The starting design was an 89-residue minibinder that lay against its target with its second and third helices. The target was an archaeal PF0610-like protein containing a rubredoxin-like zinc beta-ribbon domain, and the sequence used may be only part of that protein.

Target sequence: MTRCRDIIELLSKQAMTLRELAEWFHADTKELLIDLEHISQIIKPGKLVMDPSVCRTCGYVFKDRENRRRPSKCPKCKAEKVSEPVFSIEI

Starting binder: SMYKRLKKAIYELVDELKKVFGNKLDDQLDYARDEVLKLPNQDPEKPVTEFEFKVLLKMVKGYAVDAAKDYGLDKEKVKKVHKKVAKNN

This is the structural model for those sequences.
Amino acid sequence: MTRCRDIIELLSKQAMTLRELAEWFHADTKELLIDLEHISQIIKPGKLVMDPSVCRTCGYVFKDRENRRRPSKCPKCKAEKVSEPVFSIEI
Amino acid sequence: SMYKRLKKAIYELVDELKKVFGNKLDDQLDYARDEVLKLPNQDPEKPVTEFEFKVLLKMVKGYAVDAAKDYGLDKEKVKKVHKKVAKNN
Repeated sequence: MTRCRDIIELLSKQAMTLRELAEWFHADTKELLIDLEHISQIIKPGKLVMDPSVCRTCGYVFKDRENRRRPSKCPKCKAEKVSEPVFSIEI
Repeated sequence: SMYKRLKKAIYELVDELKKVFGNKLDDQLDYARDEVLKLPNQDPEKPVTEFEFKVLLKMVKGYAVDAAKDYGLDKEKVKKVHKKVAKNN
């Protein structure tokens, strides 16, 4: 898919959130989640990197998450102020 | 429709996981189901494909794995149930 190639090129040059990708491509975040999963399965060499979300209230880091959407609630303190994960591609 | 097939599979996954974890993750599993079901649209010009079906079902599994880890529960049970549900659908 042409958009997937464009996403790969962009994320190789800079780190971006889902919201930033949606604005760049004028696309629905739903479509981009599917695109990112597709990219994660096909990209070689290299890998799709997700810098984890962090709870803004208590500092809990959402390590090793399988889901790429922003968590709505911190499991430690129950706050709903969780940062967006940031995506990039490392070769 | 492919949406109906997807919805059926996701409800089956969530319901089975609720049983496996003795209702300890019900809220988290309901959240996962509801959030993923918001992702596909029913636009006739953009139907759910077989690839998208697999991706979306796997996303519910991912939410459930993350929830199990957060509550100190066995995430491998999630993976086993996901494989079974995916095979059956």

The binder covered two patches. Along a target helix, its Leu39, Phe51, Glu52, Val55 and Met59 rested against the stretch from Lys30 to His38, and its Lys58 formed a salt bridge with the target's Glu37. At a target loop, the binder's Asp66 and Asp70 paired with Arg65, its Lys61 with Glu66, and its Glu35 with Arg69.

All structures and changes in binding described here were computed, and none was measured. Each variant was built on and compared with the reference, the best design up to that point. Mutations always refer to the binder.

Asp66Ser + Asp70Glu gave a large predicted loss, and the variant could not be placed on the target with confidence. Both aspartates, on helix 3, had paired with the target's Arg65, and Asp66 had also hydrogen-bonded to the backbone of the target's Glu66 and Asn67. Serine lacks the charge and glutamate carries it farther out, so either could have upset this arrangement.

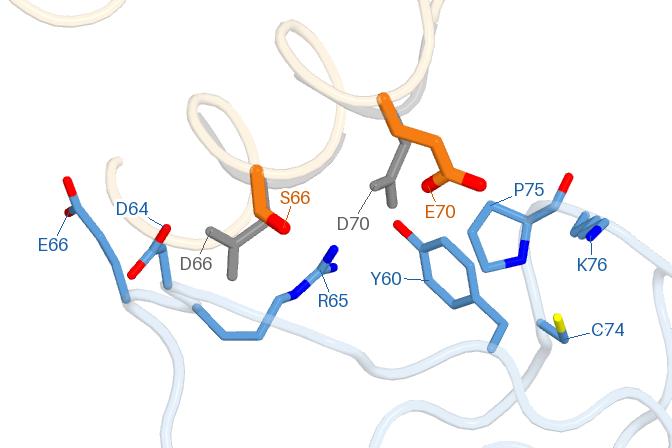
Asp66Ser + Asp70Glu on the reference's pose near the target's Arg65, Glu66 and Pro75, with old side chains gray, new ones orange and target residues blue. In every panel, a dashed line is a polar contact in that particular model; the discussion ignores those that don't recur across predictions.

Phe51Tyr + Met59Ile scored far above the reference and took its place. Phe51, early in helix 3, had leaned on the target's His38. Tyrosine kept that contact, added packing against Ile34 and hydrogen-bonded to Gln41, while Ile59 sat against the target's Leu33 just as methionine had. A ring tipped with a hydroxyl suits a site that is partly greasy and partly polar, though the isoleucine may share the credit.

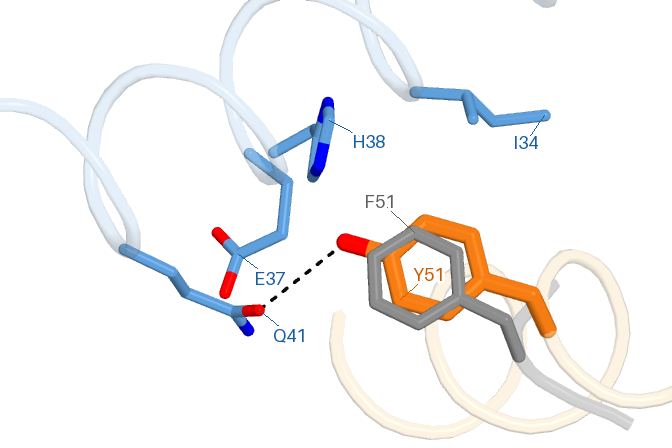
Phe51Tyr beside the target's Ile34, Glu37, His38 and Gln41.

Glu50Asp + Lys61Arg was a poorer predicted binder. Neither acid at position 50 held a steady contact with the target, and Arg61 made the same salt bridge to the target's Glu66 as lysine. The contacts leave this loss unexplained.

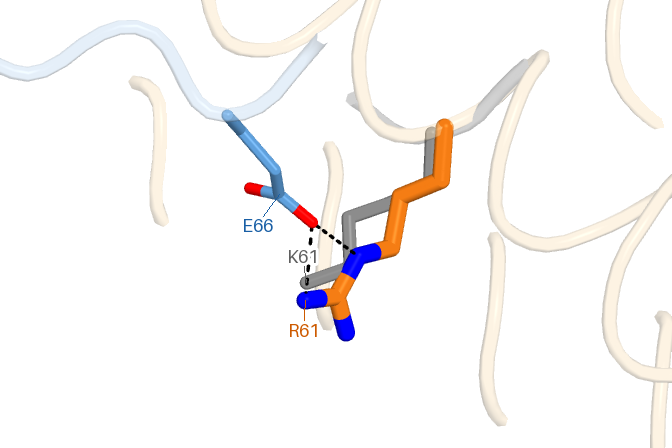
Lys61Arg next to the target's Glu66.

Glu35Leu + Leu56Ala + Asp66Tyr + Asp70Ser produced a large predicted loss. The binder adopted a different pose, with Tyr66 against the target's Lys13, Ala56 against Trp24, Leu35 only grazing Trp24 and Ser70 free. The acids that had held the target's Arg65 and Arg69 were all gone, which probably left little to keep the binder on that loop.

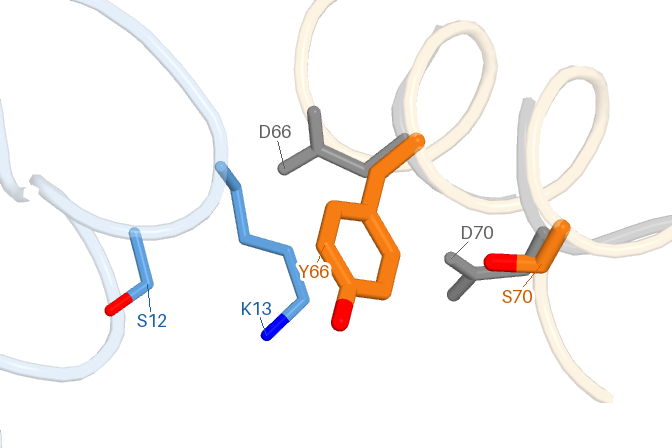
Asp66Tyr + Asp70Ser near the target's Ser12 and Lys13, with the reference overlaid on the variant's pose.

Pro40Leu + Lys61Arg scored far below the reference. Pro40, on helix 2, had only brushed the target's Lys30, and neither new side chain found a steady partner. The salt bridge to the target's Glu66 disappeared, as did Tyr51's hydrogen bond to Gln41 and Lys58's packing on Glu37. The fit seems to have loosened well beyond the mutated sites.

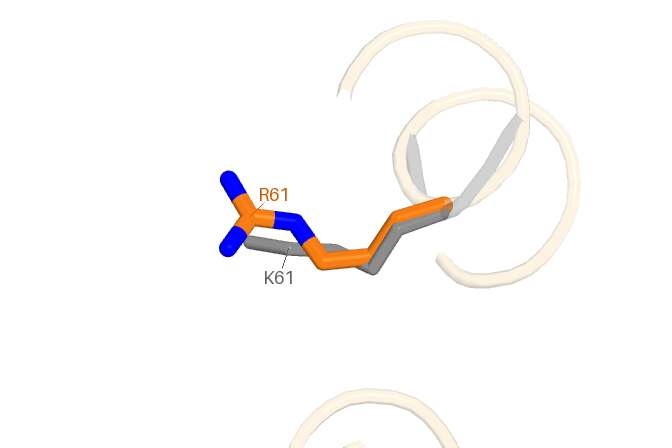
Lys61Arg with the reference overlaid on the variant's pose and no target residue near enough to draw.

With Glu35Gln + Leu39His + Tyr51Phe + Glu52Asp, the predicted loss was large. The pose shifted: Gln35 lay against the target's Lys30 instead of pairing with Arg69, and His39 moved to the target's Glu31 and Ile34. Phe51 still packed around the target's His38 but could not hydrogen-bond to Gln41, and Asp52 had left Ile34. New contacts formed elsewhere, but apparently did not make up for these.

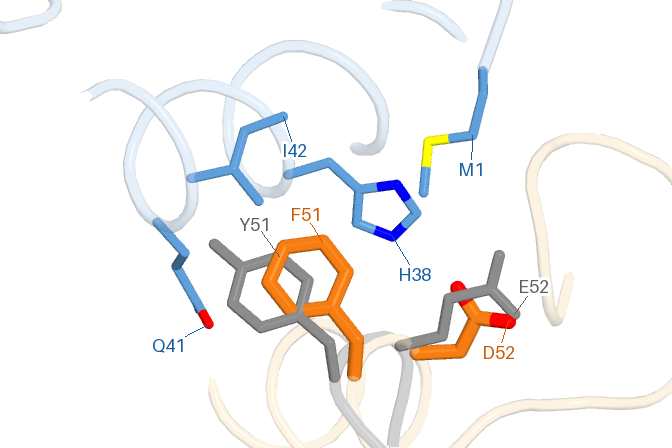
Tyr51Phe + Glu52Asp by the target's His38, Gln41 and Ile42, with the reference overlaid on the variant's pose.

Arg5Lys + Pro40Leu + Lys61Arg + Gly62Asp was a far better predicted binder and became the reference. On helix 3, Asp62 packed against the target's Glu66 and Asn67, which glycine had hardly reached, and Arg61 kept the salt bridge to Glu66. Lys5 stayed off the interface and Leu40 only skimmed the target's Lys30. On helix 2, Leu39 gained packing against the target's Thr29 and Leu33, and Tyr31 against Ser72.

Pro40Leu + Lys61Arg had fared badly as a pair, so the difference lay in adding Arg5Lys and Gly62Asp. The aspartate is the likelier cause, since it filled space at the interface and replaced a glycine, which tends to destabilize helices. It did sit near the like charge of the target's Glu66, which Arg61 may have offset.

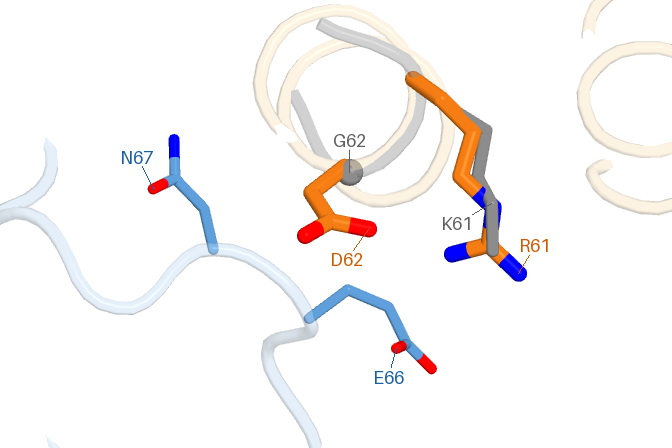
Gly62Asp + Lys61Arg beside the target's Glu66 and Asn67.

Leu39Phe + Asp66Thr led to a large predicted loss, with no reliable pose. Leu39 had been nestled among the target's Thr29, Lys30, Leu33 and Arg69, where a rigid ring may not fit. Threonine also removed the charge that Asp66 had offered the target's Arg65, so both patches were disturbed at once.

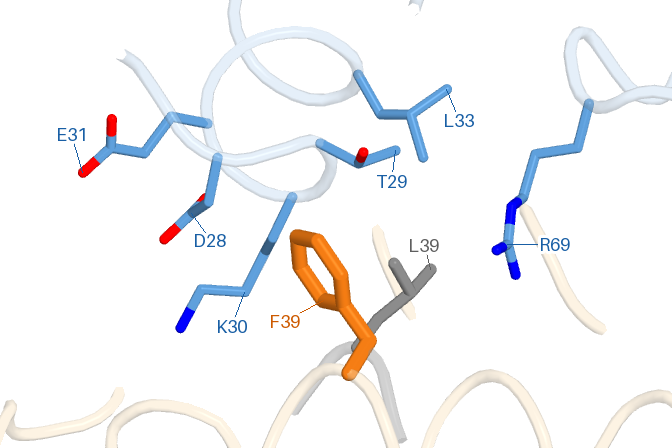
Leu39Phe on the reference's pose among the target's Thr29, Lys30, Leu33 and Arg69.

Tyr31His + Leu39Tyr + Gln42Asn + Lys46Asn scored far below the reference. Tyr39 hydrogen-bonded to the target's Lys30 and Arg69 but gave up leucine's packing on Thr29 and Leu33. The three shorter side chains lost hold of the target: position 31 of Ser72, position 42 of Asp28 and the Lys30 backbone, and position 46 of its salt bridge with Glu31. Tyr51's bond to the target's Gln41 went too. Reach seems to matter along this edge.

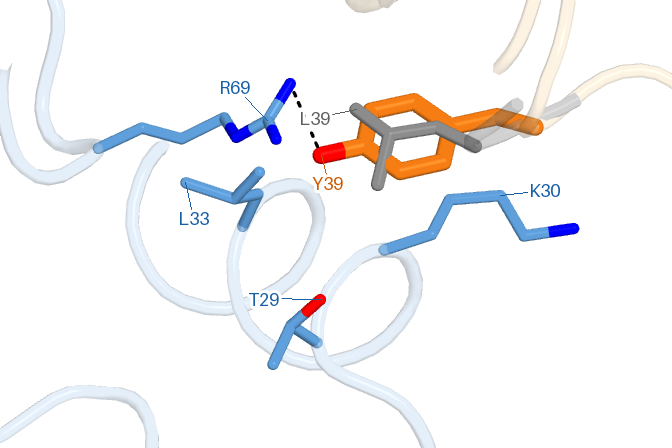
Leu39Tyr with the target's Thr29, Lys30, Leu33 and Arg69.

A predicted loss followed Arg61Met + Lys69Asp. Arg61 had paired with the target's Glu66, and Lys69, farther along helix 3, had hydrogen-bonded to the backbone of the target's Asp64. Neither replacement kept a steady contact. Removing two positive charges and adding a negative one near these target acids was probably unfavorable.

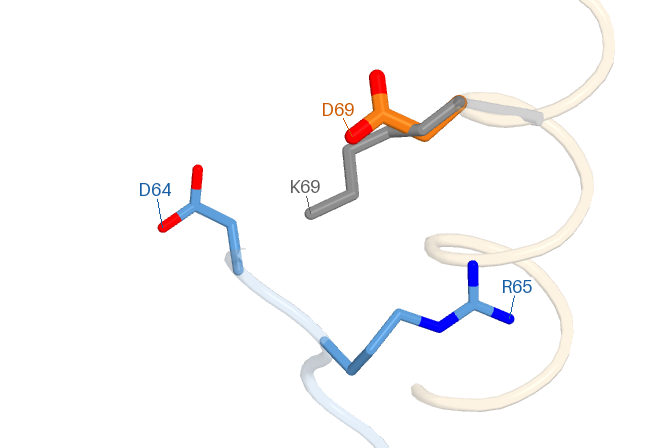
Lys69Asp near the target's Asp64 and Arg65.

Lys46Arg + Val55Glu was a much poorer predicted binder. It took a different pose in which neither new residue engaged the target. Lys46, in the loop before helix 3, had paired with the target's Glu31, and Val55 had packed on Ile34 and Glu37. Arginine preserves the charge, so suspicion falls more on the glutamate, which put an acid where a small hydrophobic group had lain against another acid.

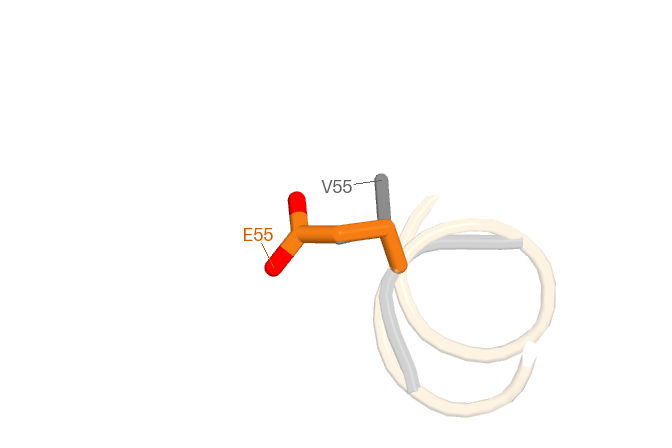
Val55Glu with the reference overlaid on the variant's pose and no target residue in drawing range.

Lys38Glu + Arg61Lys scored about level with the reference, which was kept. Position 38, on helix 2, had no steady contact with either charge. Lys61 did not maintain the salt bridge to the target's Glu66, and the binder's Tyr63 lost a hydrogen bond to the target's Arg69. Neither interaction appears to have been essential in this design.

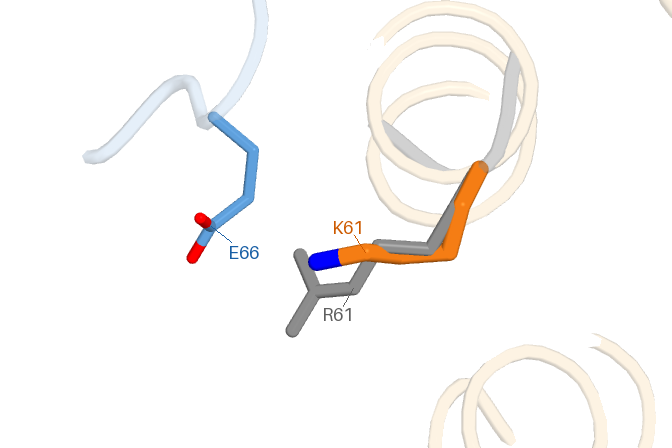
Arg61Lys near the target's Glu66.

For Glu35Ile + Leu40Phe, the result was a large predicted loss. Ile35 could lie against the target's Arg69 but could not pair with its charge, and Phe40 made as little contact with the target's Lys30 as leucine had. Tyr31 lost its packing on the target's Ser72, and Leu39 on Thr29 and Leu33. The salt bridge from Glu35 may help hold helix 2 close enough for those neighbors to pack.

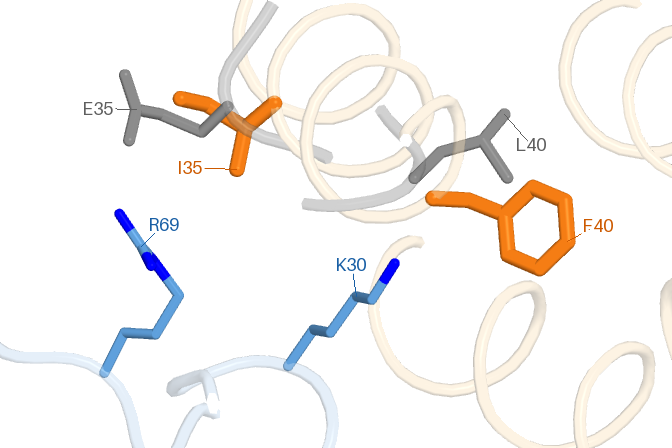
Glu35Ile + Leu40Phe with the target's Lys30 and Arg69.

Asp66Pro + Asp70Leu scored far below the reference. The binder settled in another pose, with Pro66 against the target's Lys44 and Leu70 touching nothing steadily. Both partners of the target's Arg65 had been removed, and a proline inside helix 3 could also have distorted it.

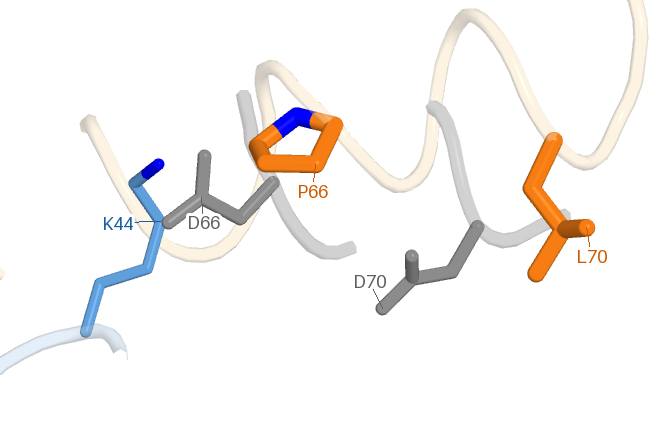
Asp66Pro + Asp70Leu near the target's Lys44, with the reference overlaid on the variant's pose.

Tyr51Gln + Asp66Trp also brought a large predicted loss. In a changed pose, Gln51 lay on the target's Lys13 and Trp66 on Lys44 and Pro45. Helix 3 had lost both the ring that sat on the target's Ile34 and His38 and the small acid that gripped the loop, and the new packing was evidently no substitute.

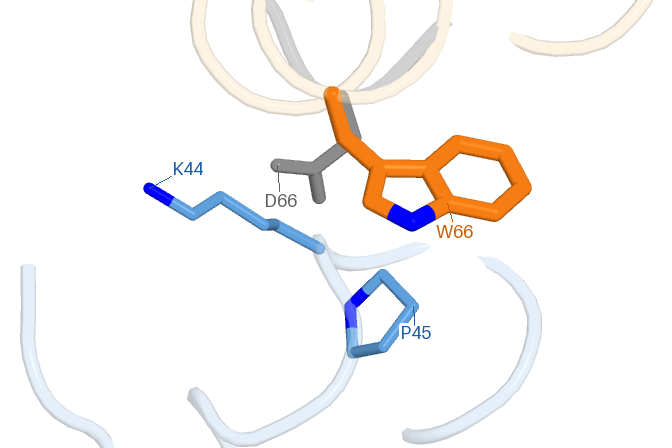
Asp66Trp by the target's Lys44 and Pro45, with the reference overlaid on the variant's pose.

Asp43Ser + Glu52Ala gave a predicted gain and became the reference. Asp43, in the loop after helix 2, had made only a glancing contact with the target's Lys30. Ser43 hydrogen-bonded to the target's Asp28, and neighboring Gln42 gained a hydrogen bond to the backbone of Thr29. A neutral hydroxyl plausibly suits that acidic spot better than a carboxylate. Ala52 gave up glutamate's salt bridge to the target's Lys30 and most of its contact with Ile34, so those interactions were dispensable in this combination.

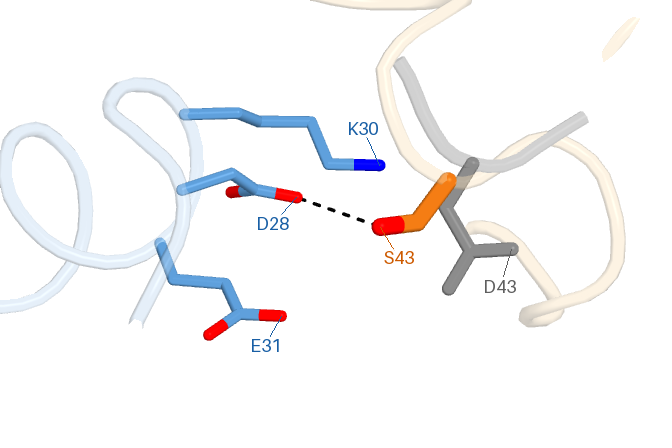
Asp43Ser beside the target's Asp28, Lys30 and Glu31.

Leu39Tyr + Lys58Tyr + Asp62His + Asp66Gln was a far poorer predicted binder, and its placement was uncertain. The mutations put a ring in Leu39's niche, removed the salt bridges to the target's Glu37 and Arg65, and changed the residue lying against its Glu66 and Asn67. With so much altered, no single mutation can be blamed.

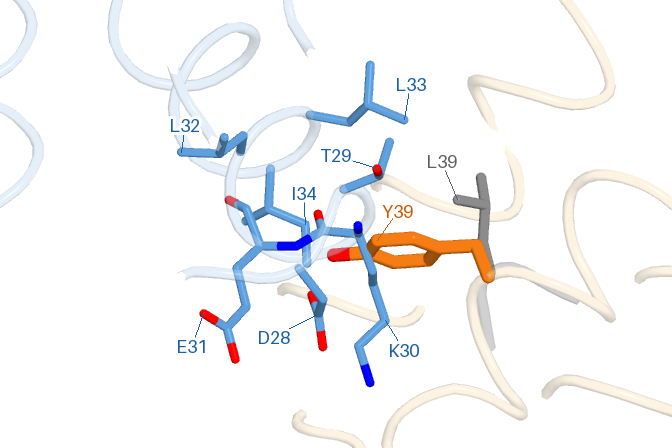
Leu39Tyr on the reference's pose near the target's Thr29, Lys30 and Leu33.

Gln42Trp + Lys58Phe scored far below the reference and yielded no dependable pose. Gln42 had hydrogen-bonded to the backbone of the target's Thr29 and Lys30, and Lys58 had both packed on and paired with the target's Glu37. Bulky aromatic groups are probably poor stand-ins for flexible polar side chains at these sites.

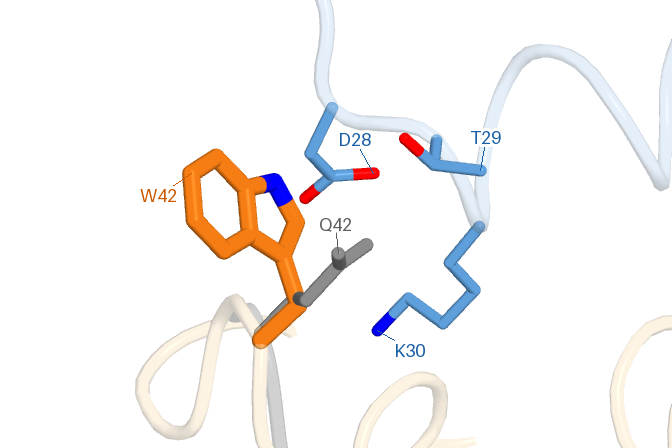
Gln42Trp on the reference's pose beside the target's Asp28, Thr29 and Lys30.

The best design overall was the one completed by Asp43Ser + Glu52Ala. It carried Arg5Lys + Pro40Leu + Asp43Ser + Phe51Tyr + Glu52Ala + Met59Ile + Lys61Arg + Gly62Asp, scored far above the starting design and had a confidently predicted interface.

Final binder: SMYKKLKKAIYELVDELKKVFGNKLDDQLDYARDEVLKLLNQSPEKPVTEYAFKVLLKIVRDYAVDAAKDYGLDKEKVKKVHKKVAKNN

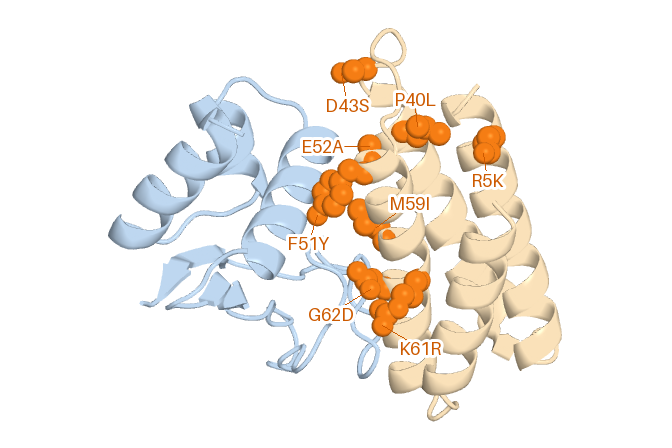
The final complex, with the target pale blue, the binder pale orange and side chains that differ from the start as orange spheres.

Since mutations always came in groups, what this target wants has to be inferred from patterns. At its loop, the predictions favor acids on the binder: Asp66 and Asp70 for the target's Arg65, and Glu35 for its Arg69. Every variant that replaced Asp66 or Glu35 suffered a large predicted loss. Nearby, they favor Asp62 over glycine against the target's Glu66 and Asn67, with Lys69 reaching the backbone of Asp64. Position 61 gave no consistent preference between lysine and arginine.

Along the target's helix, the predictions favor modest aliphatic side chains at binder positions 39, 55 and 59, Tyr51 for the target's His38 and Gln41, and lysines at 46 and 58 for its Glu31 and Glu37. Where that helix begins, they favor the neutral hydrogen-bond donors Gln42 and Ser43. The changes to avoid are rings at binder positions 39, 42 or 58, an acid at 55, and above all stripping away the acids that face the target's arginines.